Researcher: The target is a DUF6883 domain-containing protein from Cytophagales: MRLPPPYLITESKLTGYLLKFRDQDDKSNYLGQAGYTLDNWELLLADLLRLVETNDAVLDKPSVYGQSYQVIGELTGPTGRKLSVKTIWMLDIDEEKTKFITLYPNK

The starting binder is a nanobody: QLQLVESGGGLVQAGGSMRLSCAASGSIIVSFMGWHRQAPGKQRELVAAIFPGGIKYDDSVKGRFTISRDNTKNTVYLQMNSLKVEDTAVYYCARIGRLGELNSLYWGQGTQVTVSS

Predicted structure:
Amino acid sequence: MRLPPPYLITESKLTGYLLKFRDQDDKSNYLGQAGYTLDNWELLLADLLRLVETNDAVLDKPSVYGQSYQVIGELTGPTGRKLSVKTIWMLDIDEEKTKFITLYPNK
Amino acid sequence: QLQLVESGGGLVQAGGSMRLSCAASGSIIVSFMGWHRQAPGKQRELVAAIFPGGIKYDDSVKGRFTISRDNTKNTVYLQMNSLKVEDTAVYYCARIGRLGELNSLYWGQGTQVTVSS
């Protein structure tokens, strides 16, 4: 199953969360291994949009509060290093959009 | 609605050159614009991108391909030099369309590039 567009991946999710160093649950060092930085955050946006558009989604887990999906795929960063990632998305039926939540290394 | 129209593809001998163009409706000054390609039996892959933070090339094309833009014509170019048979693919222009915080990739129809030995 492909998750439908449009996709909600906010600039603050990229620059304020994924690519910003954090004391806990830091993603920036992991993404930095492939060359993703605050200076090139648009590449990560494009790569996440391609990933969600071109890979099948599976149910992440059942919940009484909402439905999340995982989309597993590969990011090839600016350095050429490839990262296998598990991305988590929420299909918001009421707003008719697919929302990016987070990502993890896929292992 | 954003429209992307590719042109410039065709048949070329190995070692030759070709320039692809992508005309976009609306301004591309602050936009992500990219070229992707899909060879037979392979997944569509990014070849080159131009965006406010810089330019990226796939390793297989570095030194041979150059992405550029002309903001007065809202056009992005891919100059392809030293073409190899392995560069044979359908080439797609892509742009990120944003409406507030909503994002989508918009694709052109594709243009065939065939490199003969």

Where do they meet?

Modeller: On a helical stretch of the target, including E42, L43, L45, A46 and L49, and on the strand Y7 to I9. Numbering is sequential along each chain and follows no antibody scheme. All structures and outcomes here are computed predictions, untested by experiment.

Researcher: Binder N103, in CDR3, hydrogen-bonds to the backbone of target Y7 and I9 and rests against L45 and L49. Would N103→D mature affinity?

Modeller: No, predicted affinity erodes sharply, and no reliable binding pose emerges. Aspartate probably suffers from putting a charge beside two leucines.

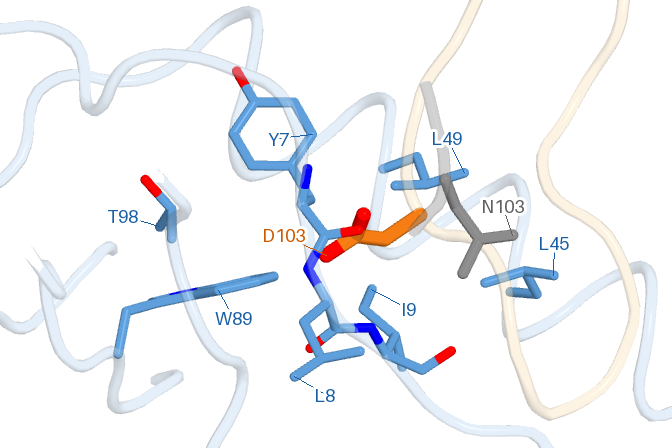
N103→D on the earlier pose, with the old side chain gray, the new one orange and target residues, including Y7, I9, L45 and L49, blue. These views use one predicted model apiece and draw its polar contacts as dashes; the discussion ignores those that don't recur across predictions.

Researcher: Binder E101, in CDR3, touches target T10. Would E101→D tighten or loosen the grip?

Modeller: Loosen it greatly, in the prediction, with no dependable placement. The charge is unchanged, so the shorter reach may be responsible.

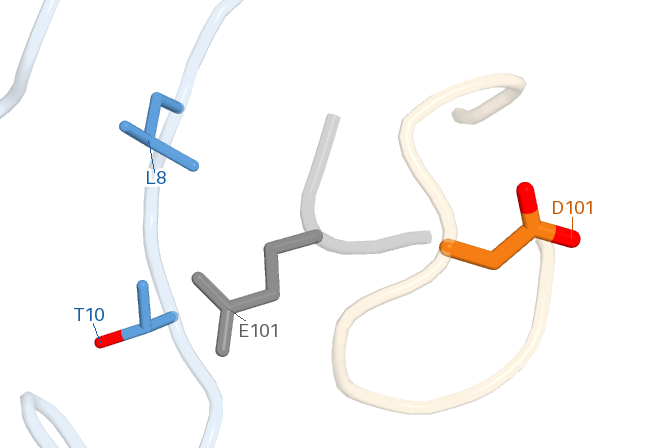
E101→D on the earlier pose, beside target L8 and T10.

Researcher: Binder K56, in CDR2, lies against target L43 and P78. Say we introduce K56→N: gain, loss or no real change?

Modeller: A large predicted loss, leaving the pose uncertain. Asparagine likely lacks the nonpolar surface that lysine's long stem offers those residues.

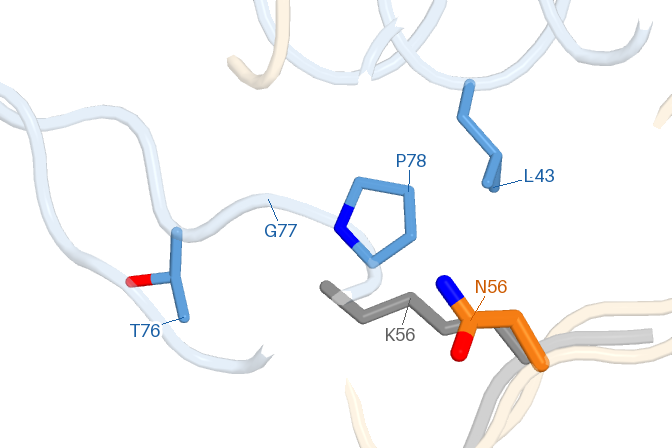
K56→N on the earlier pose, near target L43 and P78.

Researcher: Binder L102, in CDR3, contacts target P6, L8 and K97. What is the impact of L102→E?

Modeller: Computed binding strength decreases steeply, and no convincing complex forms. Even with target K97 nearby, a carboxylate seems a poor replacement for hydrophobic contact.

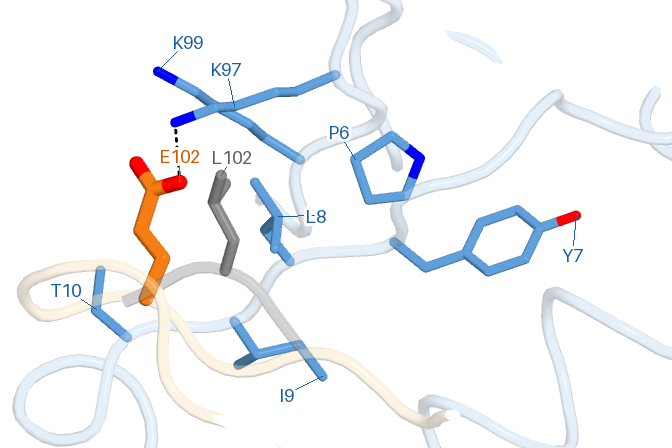
L102→E with target P6, L8 and K97.

Researcher: Back to binder N103, between the target strand and L45 and L49. Assume N103→L: is binding predicted to drop?

Modeller: No, it's predicted to rise. This variant becomes the reference, the running best on which later rounds build. L103 pairs backbone to backbone with target I9 and nestles against E11, W41 and L45, a largely hydrophobic patch that plausibly suits leucine.

Its neighbours adjust too. Binder R98 gains a salt bridge to target E11, while binder E101 trades contact with T10 for a backbone hydrogen bond to E11. Binder I96 leaves target A46 and L49 and picks up E42.

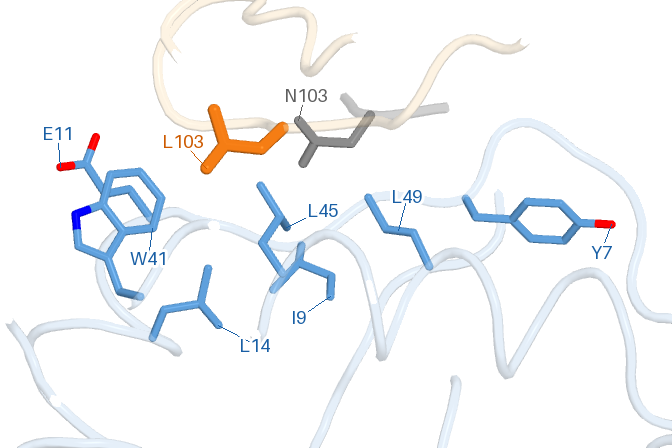
N103→L among target I9, E11, W41 and L45.

Researcher: Binder A49, in CDR2, only grazes target L43. Would binding be better or worse after A49→F?

Modeller: Worse, according to the prediction. The ring finds no lasting partner, while binder Q43 gains a contact with target T54, and binder K56 with target D47 and T76. The bulk may shift how the binder sits.

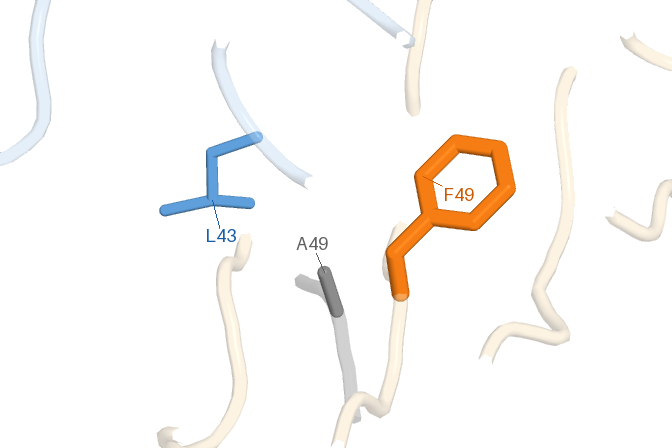
A49→F beside target L43.

Researcher: Binder L105, in CDR3, covers target A46 and L49. Would L105→Y count as affinity-maturing?

Modeller: No, modelled affinity erodes badly. Tyrosine keeps both contacts, but binder F32 loses target A46, so the larger ring may disturb packing along the helix.

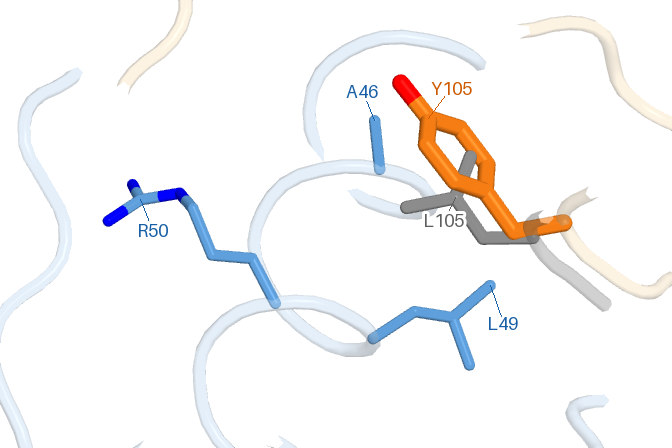
L105→Y facing target A46, L49 and R50.

Researcher: At that same contact with target A46 and L49, would L105→S tighten or loosen the hold?

Modeller: It is expected to loosen it greatly, with no trustworthy pose. Serine is probably too small and polar. Together, the two substitutions suggest a need for a medium-sized aliphatic side chain.

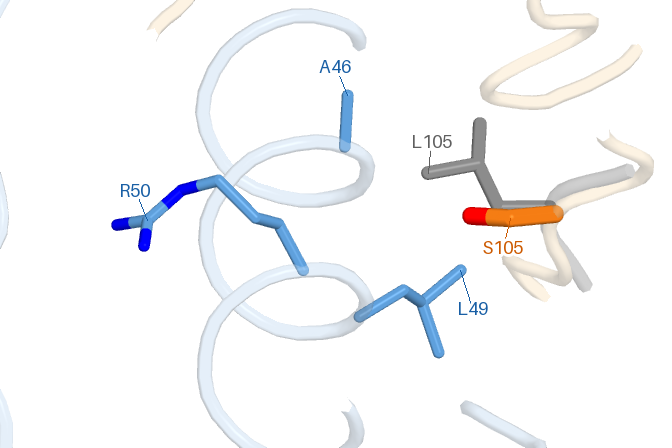
L105→S on the earlier pose, with target A46, L49 and R50.

Researcher: Binder F51, in CDR2, sits against target N40, E42 and L43. Say we put in F51→P: gain, loss or no real change?

Modeller: A heavy computed loss, and the binder has no clear placement. Proline removes the aromatic surface and may also distort the backbone.

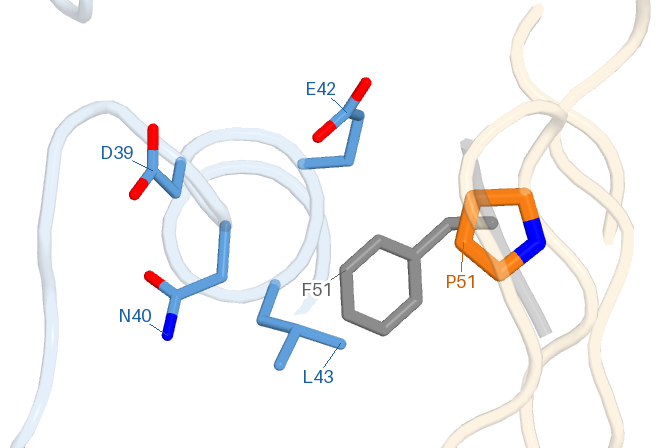
F51→P near target N40, E42 and L43.

Researcher: Binder L103 bonds to the backbone of target I9 and touches E11, W41 and L45. How does L103→S affect binding?

Modeller: Predicted binding strength decreases sharply, without a settled pose. Serine could still make the backbone bond, which points to lost hydrophobic packing as the cause.

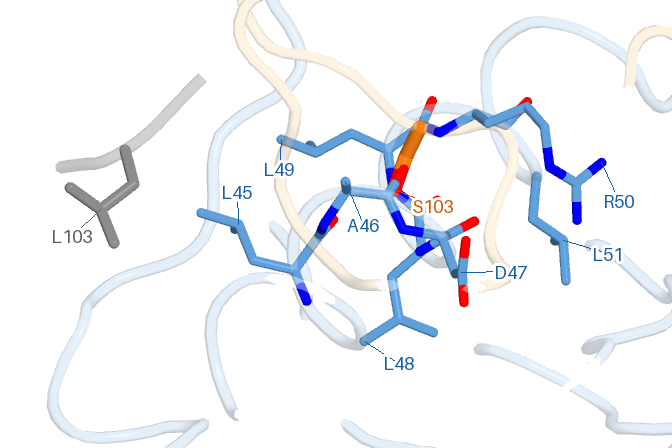
L103→S on the earlier pose, with target L45, A46 and L49.

Researcher: Binder G53, in CDR2, just brushes target D39. Assuming G53→Y, is binding predicted to drop?

Modeller: Yes, it's predicted to drop. Tyrosine makes no stable contact, and binder F51 loses target E42, although binder F32, Q43 and L102 pick up target L43, T54 and T10, respectively. The loop may need glycine's flexibility or small size.

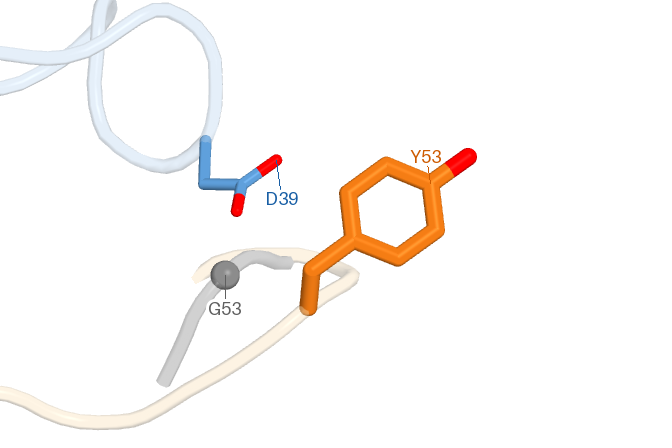
G53→Y beside target D39.

Researcher: In the reference, binder L102 touches only target L8. Better or worse after L102→W?

Modeller: Better, as modelled, and this becomes the reference. The indole spreads over target L8, I9, T10 and K99. That broader cover probably outweighs two losses: binder I96's contact with target E42 and binder E101's backbone bond to target E11.

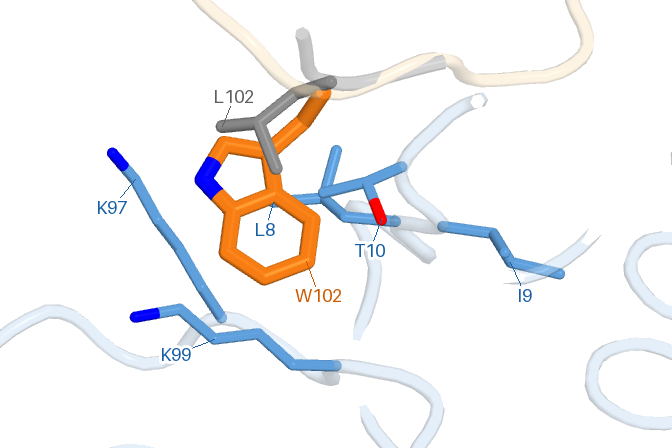
L102→W with target L8, I9, T10 and K99.

Researcher: Binder K56 now touches just target P78. Would K56→Y be an affinity-maturing substitution?

Modeller: Yes, predicted affinity matures, and Y56 joins the reference. It lies against both target L43 and P78, and binder Q43 gains a hydrogen bond to target R50. Given the asparagine result, nonpolar surface and reach seem to matter here more than positive charge.

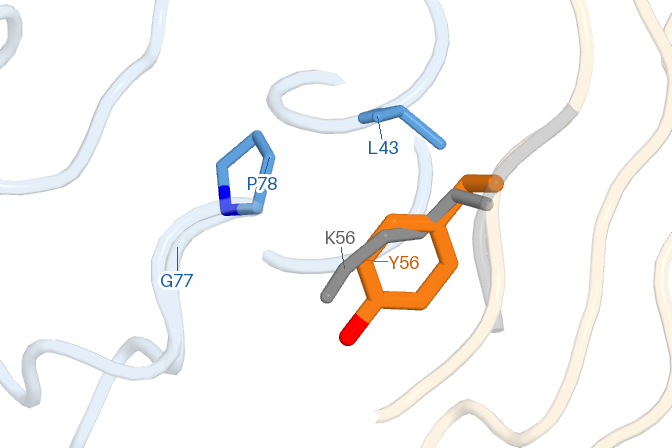
K56→Y near target L43, G77 and P78.

Researcher: Binder W102 spans target L8, I9, T10 and K99. Would W102→N tighten or loosen the grip?

Modeller: Loosen it, by prediction. Asparagine retains only target L8, presumably being too small to cover the rest.

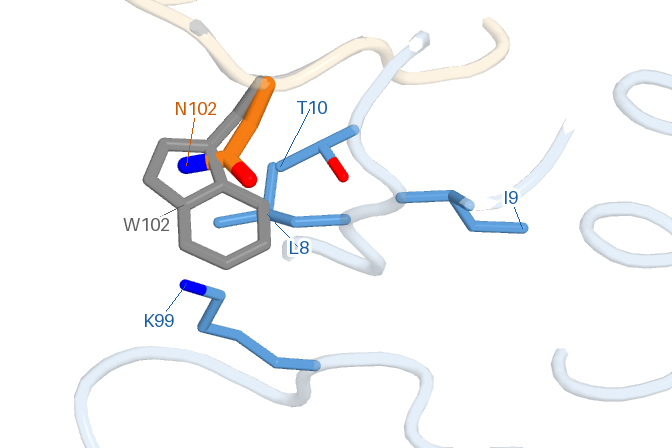
W102→N beside target L8, I9, T10 and K99.

Researcher: Binder I96, in CDR3, meets target E42 and L45 in the current reference. Say we make I96→L: gain, loss or no real change?

Modeller: A predicted loss. Leucine holds on to target L45 but lets go of E42. The two side chains are the same size, so the position of the branch probably matters.

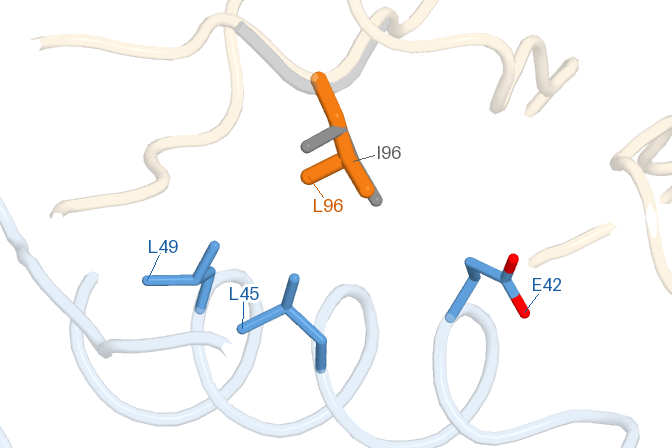
I96→L with target E42, L45 and L49.

Researcher: Binder V30, in CDR1, has no consistent contact with the target. What does V30→G do to binding?

Modeller: Computed binding strength is essentially unaffected, and the reference keeps valine. Glycine makes no regular contact either, as fits a position outside the interface.

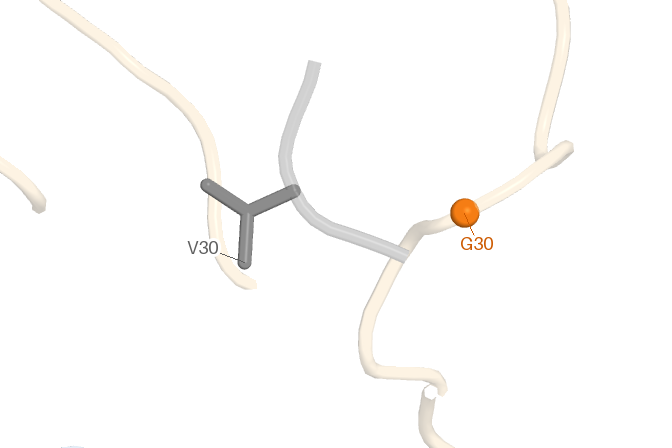
V30→G with the old binder laid onto the new pose and no target residue close enough to draw.

Researcher: Return to binder W102, lying over target L8 to T10 and K99. Assume W102→R: is binding predicted to drop?

Modeller: Yes, it's predicted to drop steeply. Arginine touches target P6 and hydrogen-bonds to the backbone of E95, but comes close to the like charge of K97. Binder E101 loses target T10, and binder L103 and S104 lose their hydrogen bonds to target I9 and Y7. Repulsion and the missing ring may together pull CDR3 off the strand.

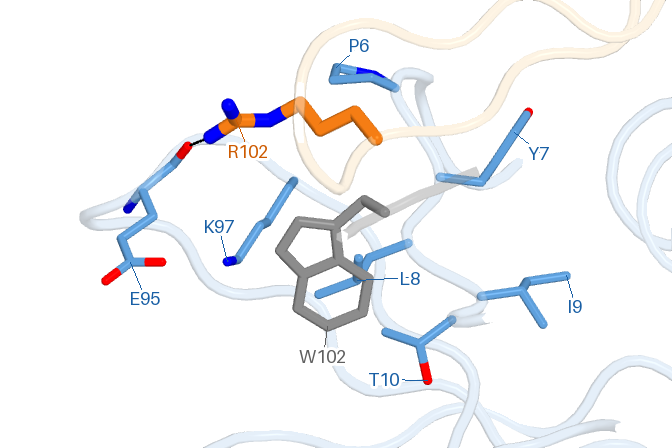
W102→R among target P6, L8, E95 and K97.

Researcher: Binder L103 sits against target E11, W41 and L45, with its backbone bonded to I9. Would the binder do better or worse after L103→F?

Modeller: Far worse, the prediction says. Phenylalanine keeps those contacts and adds target T10, while binder P52 gains target E42 and binder I96 gains A46 and L49. However, binder S104 loses its bond to target Y7, and binder L105 loses A46. The ring may be too bulky, displacing the loop even as it adds contacts.

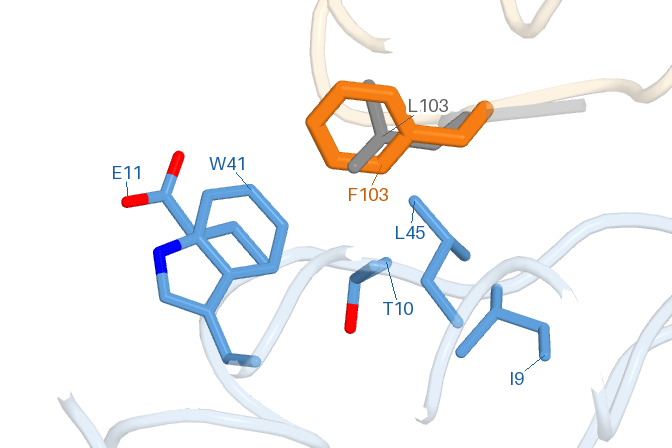
L103→F with target I9, T10, E11, W41 and L45.

Researcher: Which design is best overall?

Modeller: The one carrying K56→Y + L102→W + N103→L, which is predicted to bind far better than the start, with a confidently modelled interface: QLQLVESGGGLVQAGGSMRLSCAASGSIIVSFMGWHRQAPGKQRELVAAIFPGGIYYDDSVKGRFTISRDNTKNTVYLQMNSLKVEDTAVYYCARIGRLGEWLSLYWGQGTQVTVSS

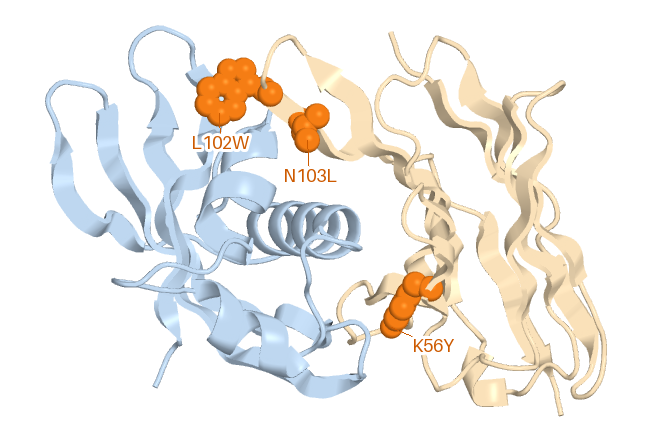
The whole final complex, with the target pale blue, the binder pale orange and the side chains that differ from the start as orange spheres.

Researcher: What does this target want from a binder?

Modeller: The predictions favor a CDR3 that bridges the target's strand and helix with closely fitted hydrophobic side chains. That means a broad aromatic at binder 102 over target L8 to T10, leucine at 103 against W41 and L45, leucine at 105 on A46 and L49, and isoleucine at 96. They also favor full-length glutamate at 101 and intact hydrogen bonds to the backbone of target Y7 and I9. In CDR2 they favor aromatics at 51 and 56, around target L43.

Binder F32, Q43, R98 and W107 also contact the target in the model, but no substitution tests them. The predictions argue against charge at binder 102, small polar residues at 56, 102, 103 or 105, proline at 51, and bulky rings at 49, 53, 103 or 105.